The surface this nanobody covers on LptE, the LPS-assembly lipoprotein from Halomonadaceae, is mostly loop, with some helix and strand mixed in, and it takes in the target's C-terminal end.

Target sequence: MKRRSFISRALILLAATTLLAGCGFQLRGVGDTALDVPAVALSSPSGELRDAVAQALQGAGASLEDDAPLRVNLDEEQIRETRLTQGSSGNQQRRLTLTVPFSVQRSEDNAYLLDQQTLEASTNLTVDNDNLLSQDELRNEALASLRQEAARQLVDRLRALETP

Starting nanobody: EVQLLESGGGEVQPGGSLRLSCAASGFAVSLYAVHWYRQAPGKQREWVSTILYNGIQLYASSVKGRFTISRDNAKNTLYLQMSSLRAEDTAVYYCAKRSQGPFFGLDSFYWGQGTLVTVKP

Numbering runs sequentially along each chain, not by an antibody scheme. Every structure here is predicted, and every effect on binding is a computational judgment of the modelled interface, not a measurement. Each mutant is made from the best design so far and compared with it, and only improvements are carried forward.

Start with L52R. The binder's Leu52, in CDR2, rests against the target's Leu161 and Glu162. After this change, the binder is predicted to lose affinity relative to the starting design. There is no reliable pose to read contacts from, but a long, charged side chain may be a poor substitute for leucine beside the nonpolar Leu161.

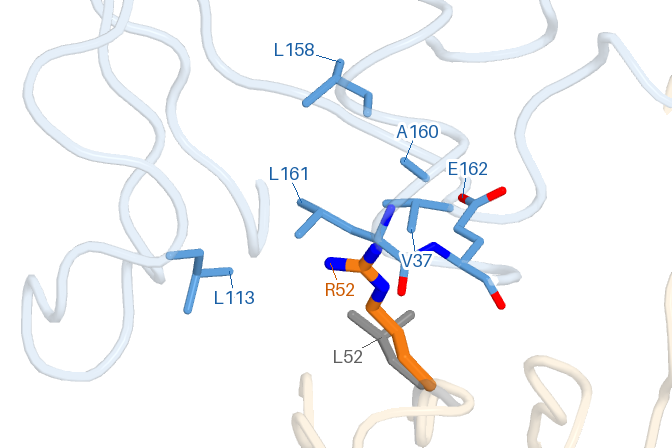
L52R laid onto the earlier pose, with the old side chain gray, the new one orange, and target residues including Leu161 and Glu162 blue. The close-ups each come from a single predicted structure, whose polar contacts are dashed; the text counts only contacts that most of the models share.

Consider R98I, in CDR3. The binder's Arg98 lies against the target's Ala34 and Asp36, hydrogen-bonds to the Leu35 backbone and forms a salt bridge with Asp36. Predicted affinity is lowered. The mutant cannot be placed with confidence, though the chemistry suggests a reason: isoleucine has neither a charge nor a side-chain hydrogen-bond donor.

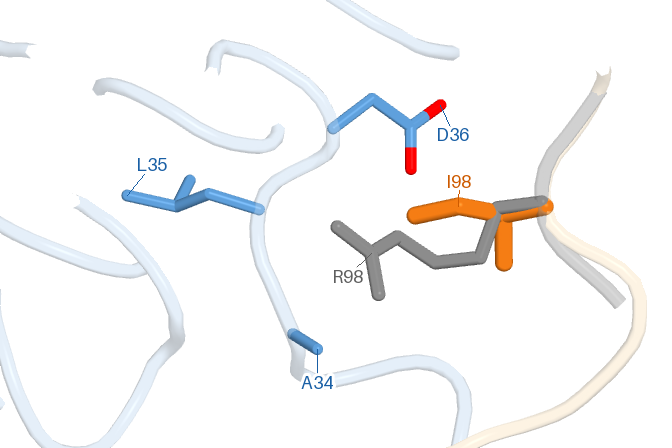
R98I laid onto the earlier pose, beside target Ala34, Leu35 and Asp36.

L52K returns to the leucine that touches target Leu161 and Glu162. In this mutant, the modelled interaction is weakened, and no dependable pose emerges. You might expect lysine to pair with Glu162, but arginine fares poorly too, so nonpolar contact probably matters more here than an opposite charge.

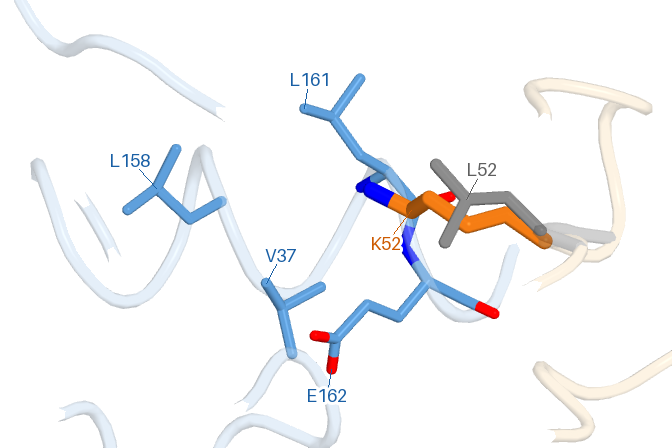
L52K laid onto the earlier pose, near target Val37, Leu158, Leu161 and Glu162.

R98Y puts an aromatic ring in place of the arginine that engages target Ala34, Leu35 and Asp36. It seems to hurt predicted binding. The pose is uncertain, but tyrosine, although able to donate a hydrogen bond, has no positive charge for Asp36, which may account for the loss.

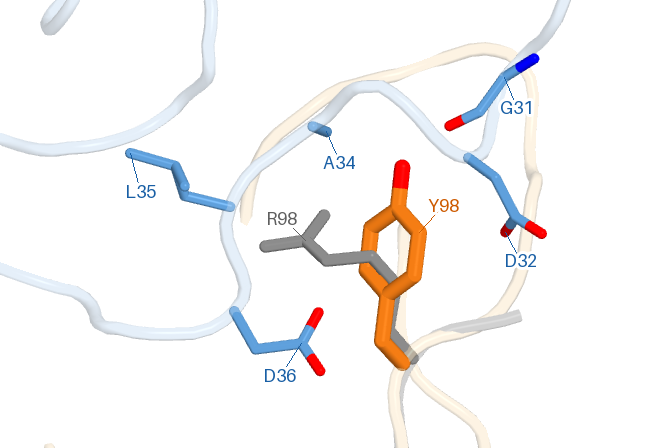
R98Y laid onto the earlier pose, with target Gly31, Asp32, Ala34, Leu35 and Asp36.

H35V changes a CDR1 histidine that also sits against the target's Asp36. The mutant is predicted to underperform the best design so far, still the starting sequence. With no trustworthy pose, I can only infer that a short, nonpolar valine is a worse neighbor for a carboxylate than histidine is.

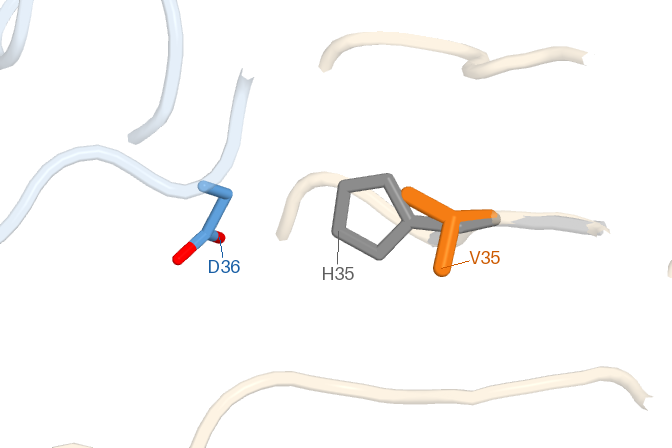
H35V laid onto the earlier pose, next to target Asp36.

Next is Q57W in CDR2, where Gln57 hydrogen-bonds through its backbone to the target's Arg106. After the change, the binder shows a large predicted gain in affinity. Trp57 keeps the backbone bond and also lies against target Arg106 and Glu108. Both have stretches of hydrocarbon beneath their charged tips, and the broad indole probably covers them better than glutamine can. Q57W is carried forward.

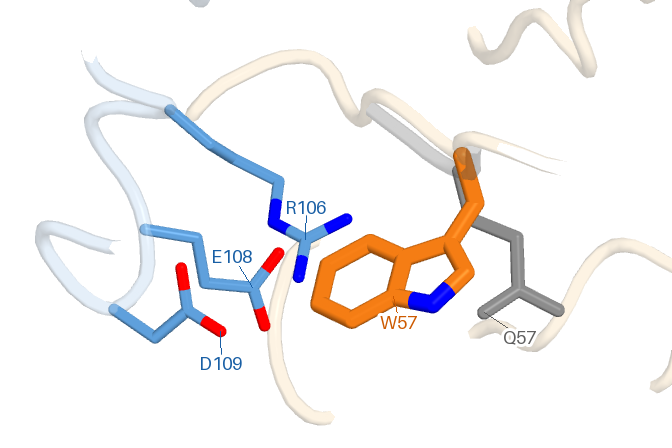
Q57W with target Arg106, Glu108 and Asp109.

Now consider Y53G, which removes a CDR2 ring that touches the target's whole tail from Leu161 to Pro164. Computed affinity is raised greatly. The binder shifts, and Gly53 makes a backbone-to-backbone hydrogen bond with target Glu162. The binder's Asn54 now bonds to the Leu161 backbone and touches Thr163, and its Ile56 reaches Leu161. Meanwhile Leu52 leaves Leu161, and Arg98 loses its packing against Asp36 while keeping the salt bridge.

My reading is that tyrosine, for all its contacts, holds CDR2 out of a better fit. Y53G joins Q57W in the best design so far.

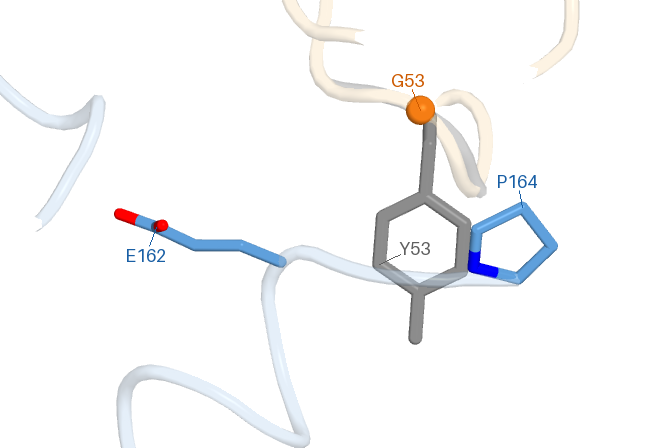
Y53G with target Glu162 and Pro164, the old binder laid onto the new pose.

L31D and G53Y come as a pair. Leu31 in CDR1 only grazes target Pro164, while Gly53 has its backbone bond to Glu162. In this mutant, the predicted interaction is much weakened. Asp31 still just brushes Pro164, but the pose moves, Tyr53 spreads across the tail again, and the binder's Asn54 loses its hold on Leu161 and Thr163. That looks like the previous step undone, although this pair cannot exclude a contribution from Asp31.

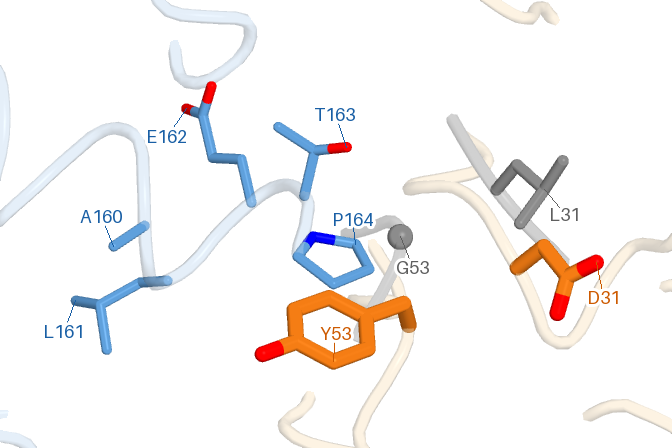
G53Y and L31D with the target stretch from Ala160 to Pro164.

G105P alters a CDR3 glycine that has no lasting contact with the target. It seems binding-neutral in the prediction and is not kept. Pro105 finds no stable partner either. As the pose shifts, the binder's Phe104 leaves target Ala34 and Gly61 while its Leu106 picks up Ala34, perhaps an even trade.

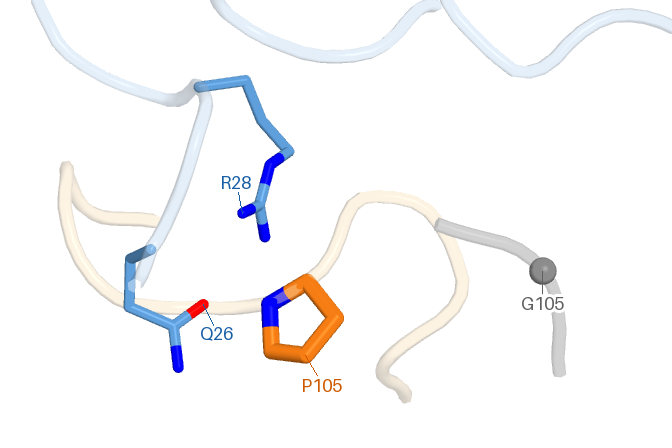
G105P with target Gln26 and Arg28, the old binder laid onto the new pose.

G53I with R98M changes both the glycine bonded to target Glu162 and the arginine paired with Asp36. This mutant is predicted to fall far short of the best design so far. In a shifted pose, Ile53 touches Leu161 through Thr163 and bonds to the Leu161 backbone, and CDR1 gains contacts with the tail, but Asn54 loses its own. Met98 touches Asp36 without the salt bridge or the bond to Leu35. Bulk at 53 and lost charge at 98 are both plausible causes, and they cannot be separated here.

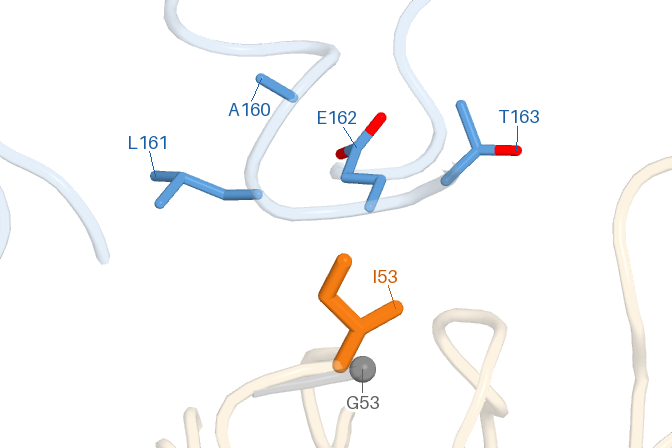
G53I with target Ala160 through Thr163, the old binder laid onto the new pose.

G26S is in CDR1, at a glycine with no persistent target contact. After this change, the binder is expected to match the best design so far in affinity. Ser26 also stays clear of the target, which is probably why little happens. The design keeps Gly26.

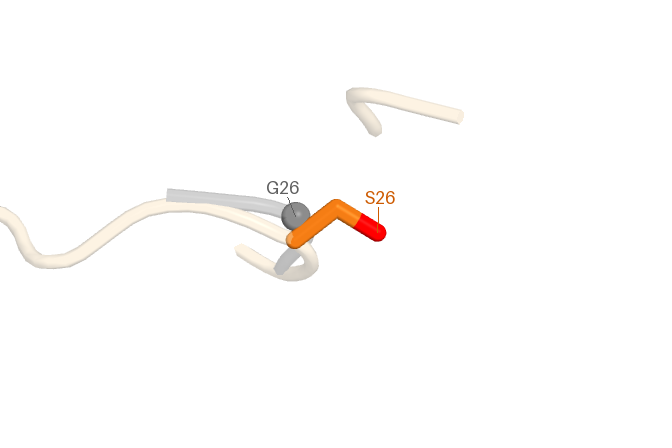
G26S, the old binder laid onto the new pose, with no target residue near enough to draw.

Consider S99I together with G105P, at CDR3 positions where neither old residue steadily touches the target. Predicted affinity is raised, and both changes are carried forward. Neither new side chain makes a stable contact, but the pose shifts. The binder's Gln100 settles against target Thr33 and Ala34 and hydrogen-bonds to the Ala34 backbone, while Phe104 lets go of Ala34 and Gly61.

The effect is probably indirect, since both isoleucine and proline restrict the shapes a loop can take. G105P alone is neutral, so Ile99 appears to be needed, but whether it would work without Pro105 is untested.

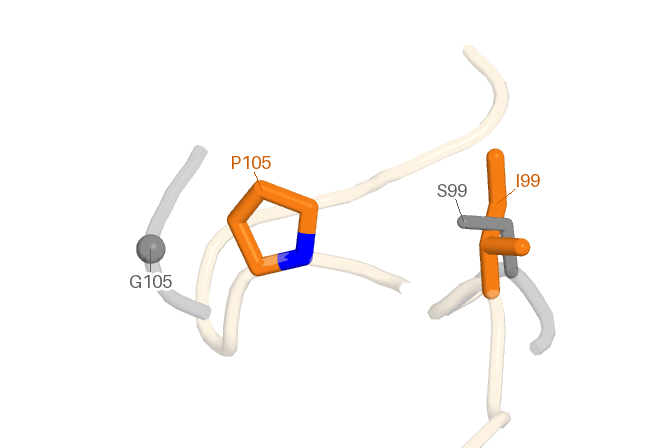
G105P and S99I, the old binder laid onto the new pose, with no target residue near enough to draw.

R98A trims the arginine that engages target Ala34, Leu35 and Asp36 down to a methyl group. In this mutant, the computed interaction is severely weakened. Ala98 hardly reaches Asp36, and the binder moves. Its His35 loses a hydrogen bond to Asp36, and Gln100 loses both Thr33 and its bond to Ala34. Arginine therefore seems to hold its neighbors in position as well as making contacts of its own.

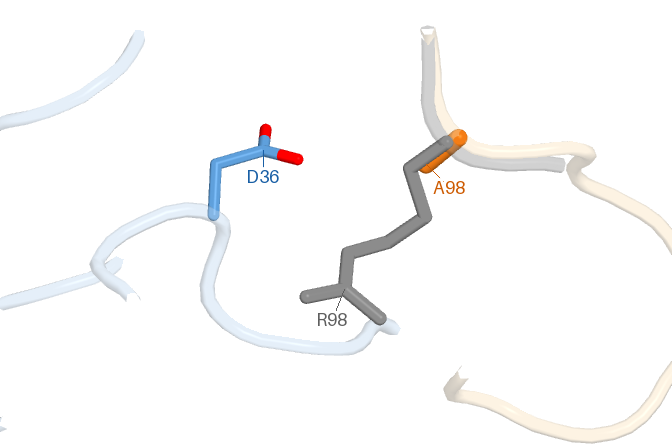
R98A with target Asp36, the old binder laid onto the new pose.

L52N swaps the leucine, which now touches just Glu162 on the target, for a polar residue of similar size. It seems to hurt predicted binding badly. Asn52 keeps that contact and adds a hydrogen bond to the Leu161 backbone, and Asn54 adds one to the Thr163 backbone. Elsewhere, though, the binder's His35 loses its bond to Asp36 and Gln100 comes off Ala34. As with arginine and lysine, a polar group may cost more to strip of water here than its bonds repay.

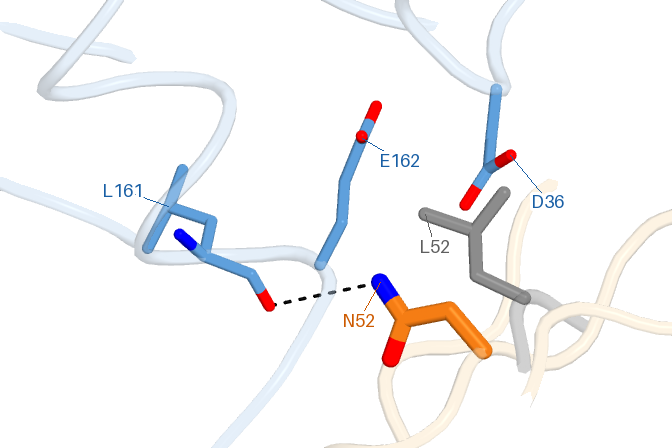
L52N with target Asp36, Leu161 and Glu162.

G53Y, this time alone, replaces the glycine whose backbone bonds to target Glu162. The mutant is predicted to underperform the best design so far by a wide margin. Tyr53 contacts Glu162 through Pro164 and bonds to the Thr163 backbone, but the pose shifts. The binder's Asn54, Ile56 and Leu58 lose their packing against target Thr163, Leu161 and Val37, respectively. This supports the idea that a large residue at 53 makes its contacts at the expense of the rest of CDR2.

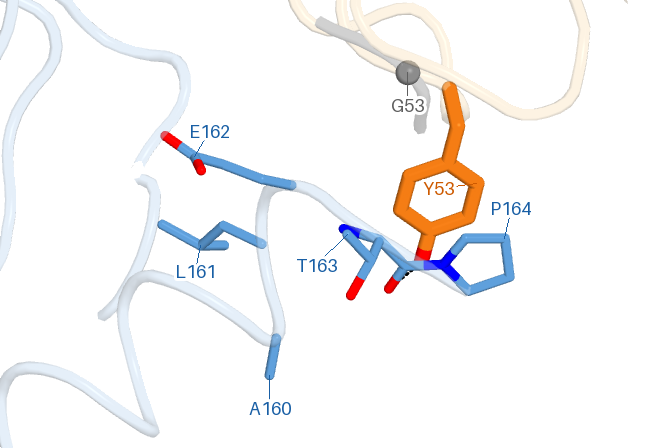
G53Y with target Ala160 through Pro164.

A33W and R98W put tryptophans at a CDR1 alanine that touches target Asp36 and at the arginine that forms a salt bridge with it. After these changes, the binder shows a large predicted loss in affinity, and its placement is unresolved. Crowding around Asp36 and the missing charge are both reasonable suspects, but the share due to each change is unknown.

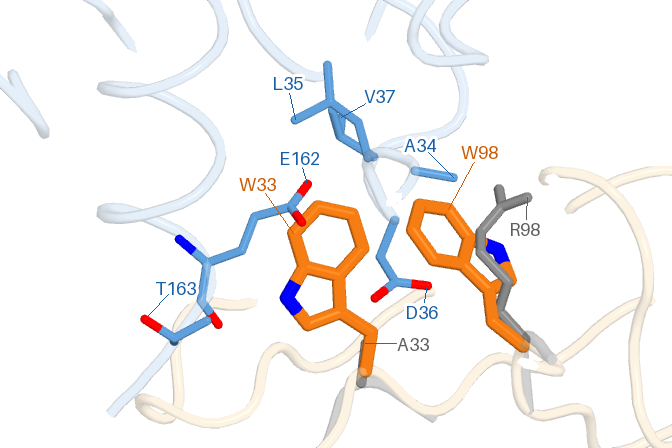
R98W and A33W laid onto the earlier pose, with target Ala34 through Val37, Glu162 and Thr163.

Consider L58Y, where the CDR2 leucine nestles among target Val37, Pro69, Leu70 and Arg106. Predicted affinity is neither clearly raised nor lowered, so Leu58 stays. Tyr58 keeps those partners and adds target Leu113. The binder's Asn54 gains a bond to the Thr163 backbone and contact with Pro164, while Gly53 loses its bond to Glu162. This largely nonpolar patch apparently has room for a ring, with the gains and losses roughly cancelling.

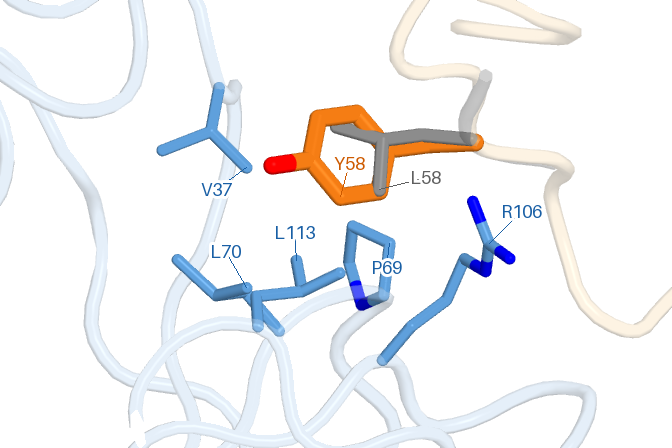
L58Y with target Val37, Pro69, Leu70, Arg106 and Leu113.

R98Y comes up again in the current background, where Arg98 still engages target Ala34, Leu35 and Asp36. In this mutant, the modelled interaction is greatly weakened. Tyr98 retains only the contact with Ala34, while the binder's Gln100 and Leu106 lose their packing against target Ala34 and Ala60, respectively. The improvements elsewhere apparently cannot make up for the missing salt bridge and backbone hydrogen bond.

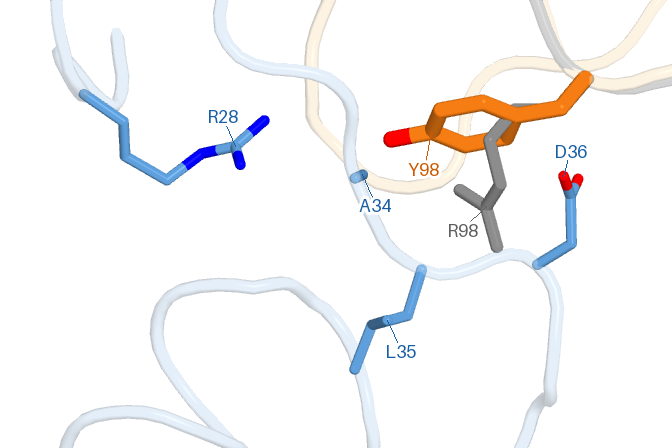
R98Y with target Arg28, Ala34, Leu35 and Asp36.

The best design overall carries Y53G, Q57W, S99I and G105P. It is predicted to bind far better than the start, and its interface is modelled with confidence.

Final sequence: EVQLLESGGGEVQPGGSLRLSCAASGFAVSLYAVHWYRQAPGKQREWVSTILGNGIWLYASSVKGRFTISRDNAKNTLYLQMSSLRAEDTAVYYCAKRIQGPFFPLDSFYWGQGTLVTVKP

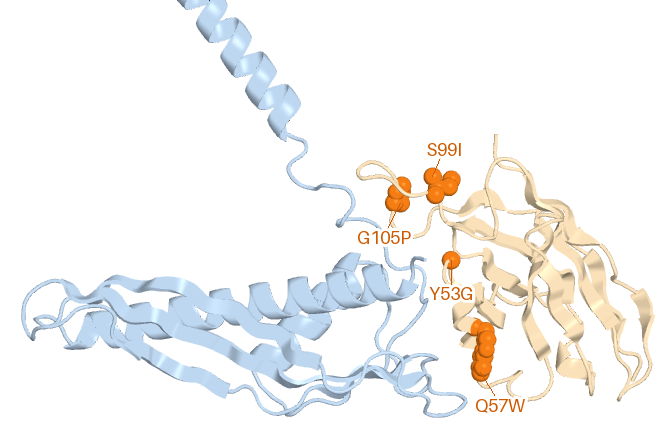
The whole final complex, with the target pale blue, the binder pale orange and the side chains that differ from the start as orange spheres.

So what does this target want? At its loop from Thr33 to Asp36, the predictions favor arginine at binder position 98, supplying both a charge for Asp36 and a hydrogen bond to the Leu35 backbone. They prefer histidine to valine at binder position 35, and the binder's Ala33 and Gln100 complete the grip on that loop. Ile99 with Pro105 is favored too, probably for the shape the pair gives CDR3.

Along CDR2, the predictions favor nonpolar leucine at 52 and glycine at 53, which seems to let Asn54 and Ile56 settle against the target's tail. They favor tryptophan at 57 to cover target Arg106 and Glu108, and accept either leucine or tyrosine at 58. The framework also takes part, with Trp47 on target Pro38 and Pro69, Ser61 bonded to Asp67, and Lys64 on Glu108, though no mutant tests these.

The changes to avoid, by these predictions, are replacing Arg98, putting a charged or polar residue at 52, and adding bulk at 53. Judge each change across the whole interface, because a side chain can gain a hydrogen bond of its own while predicted binding falls.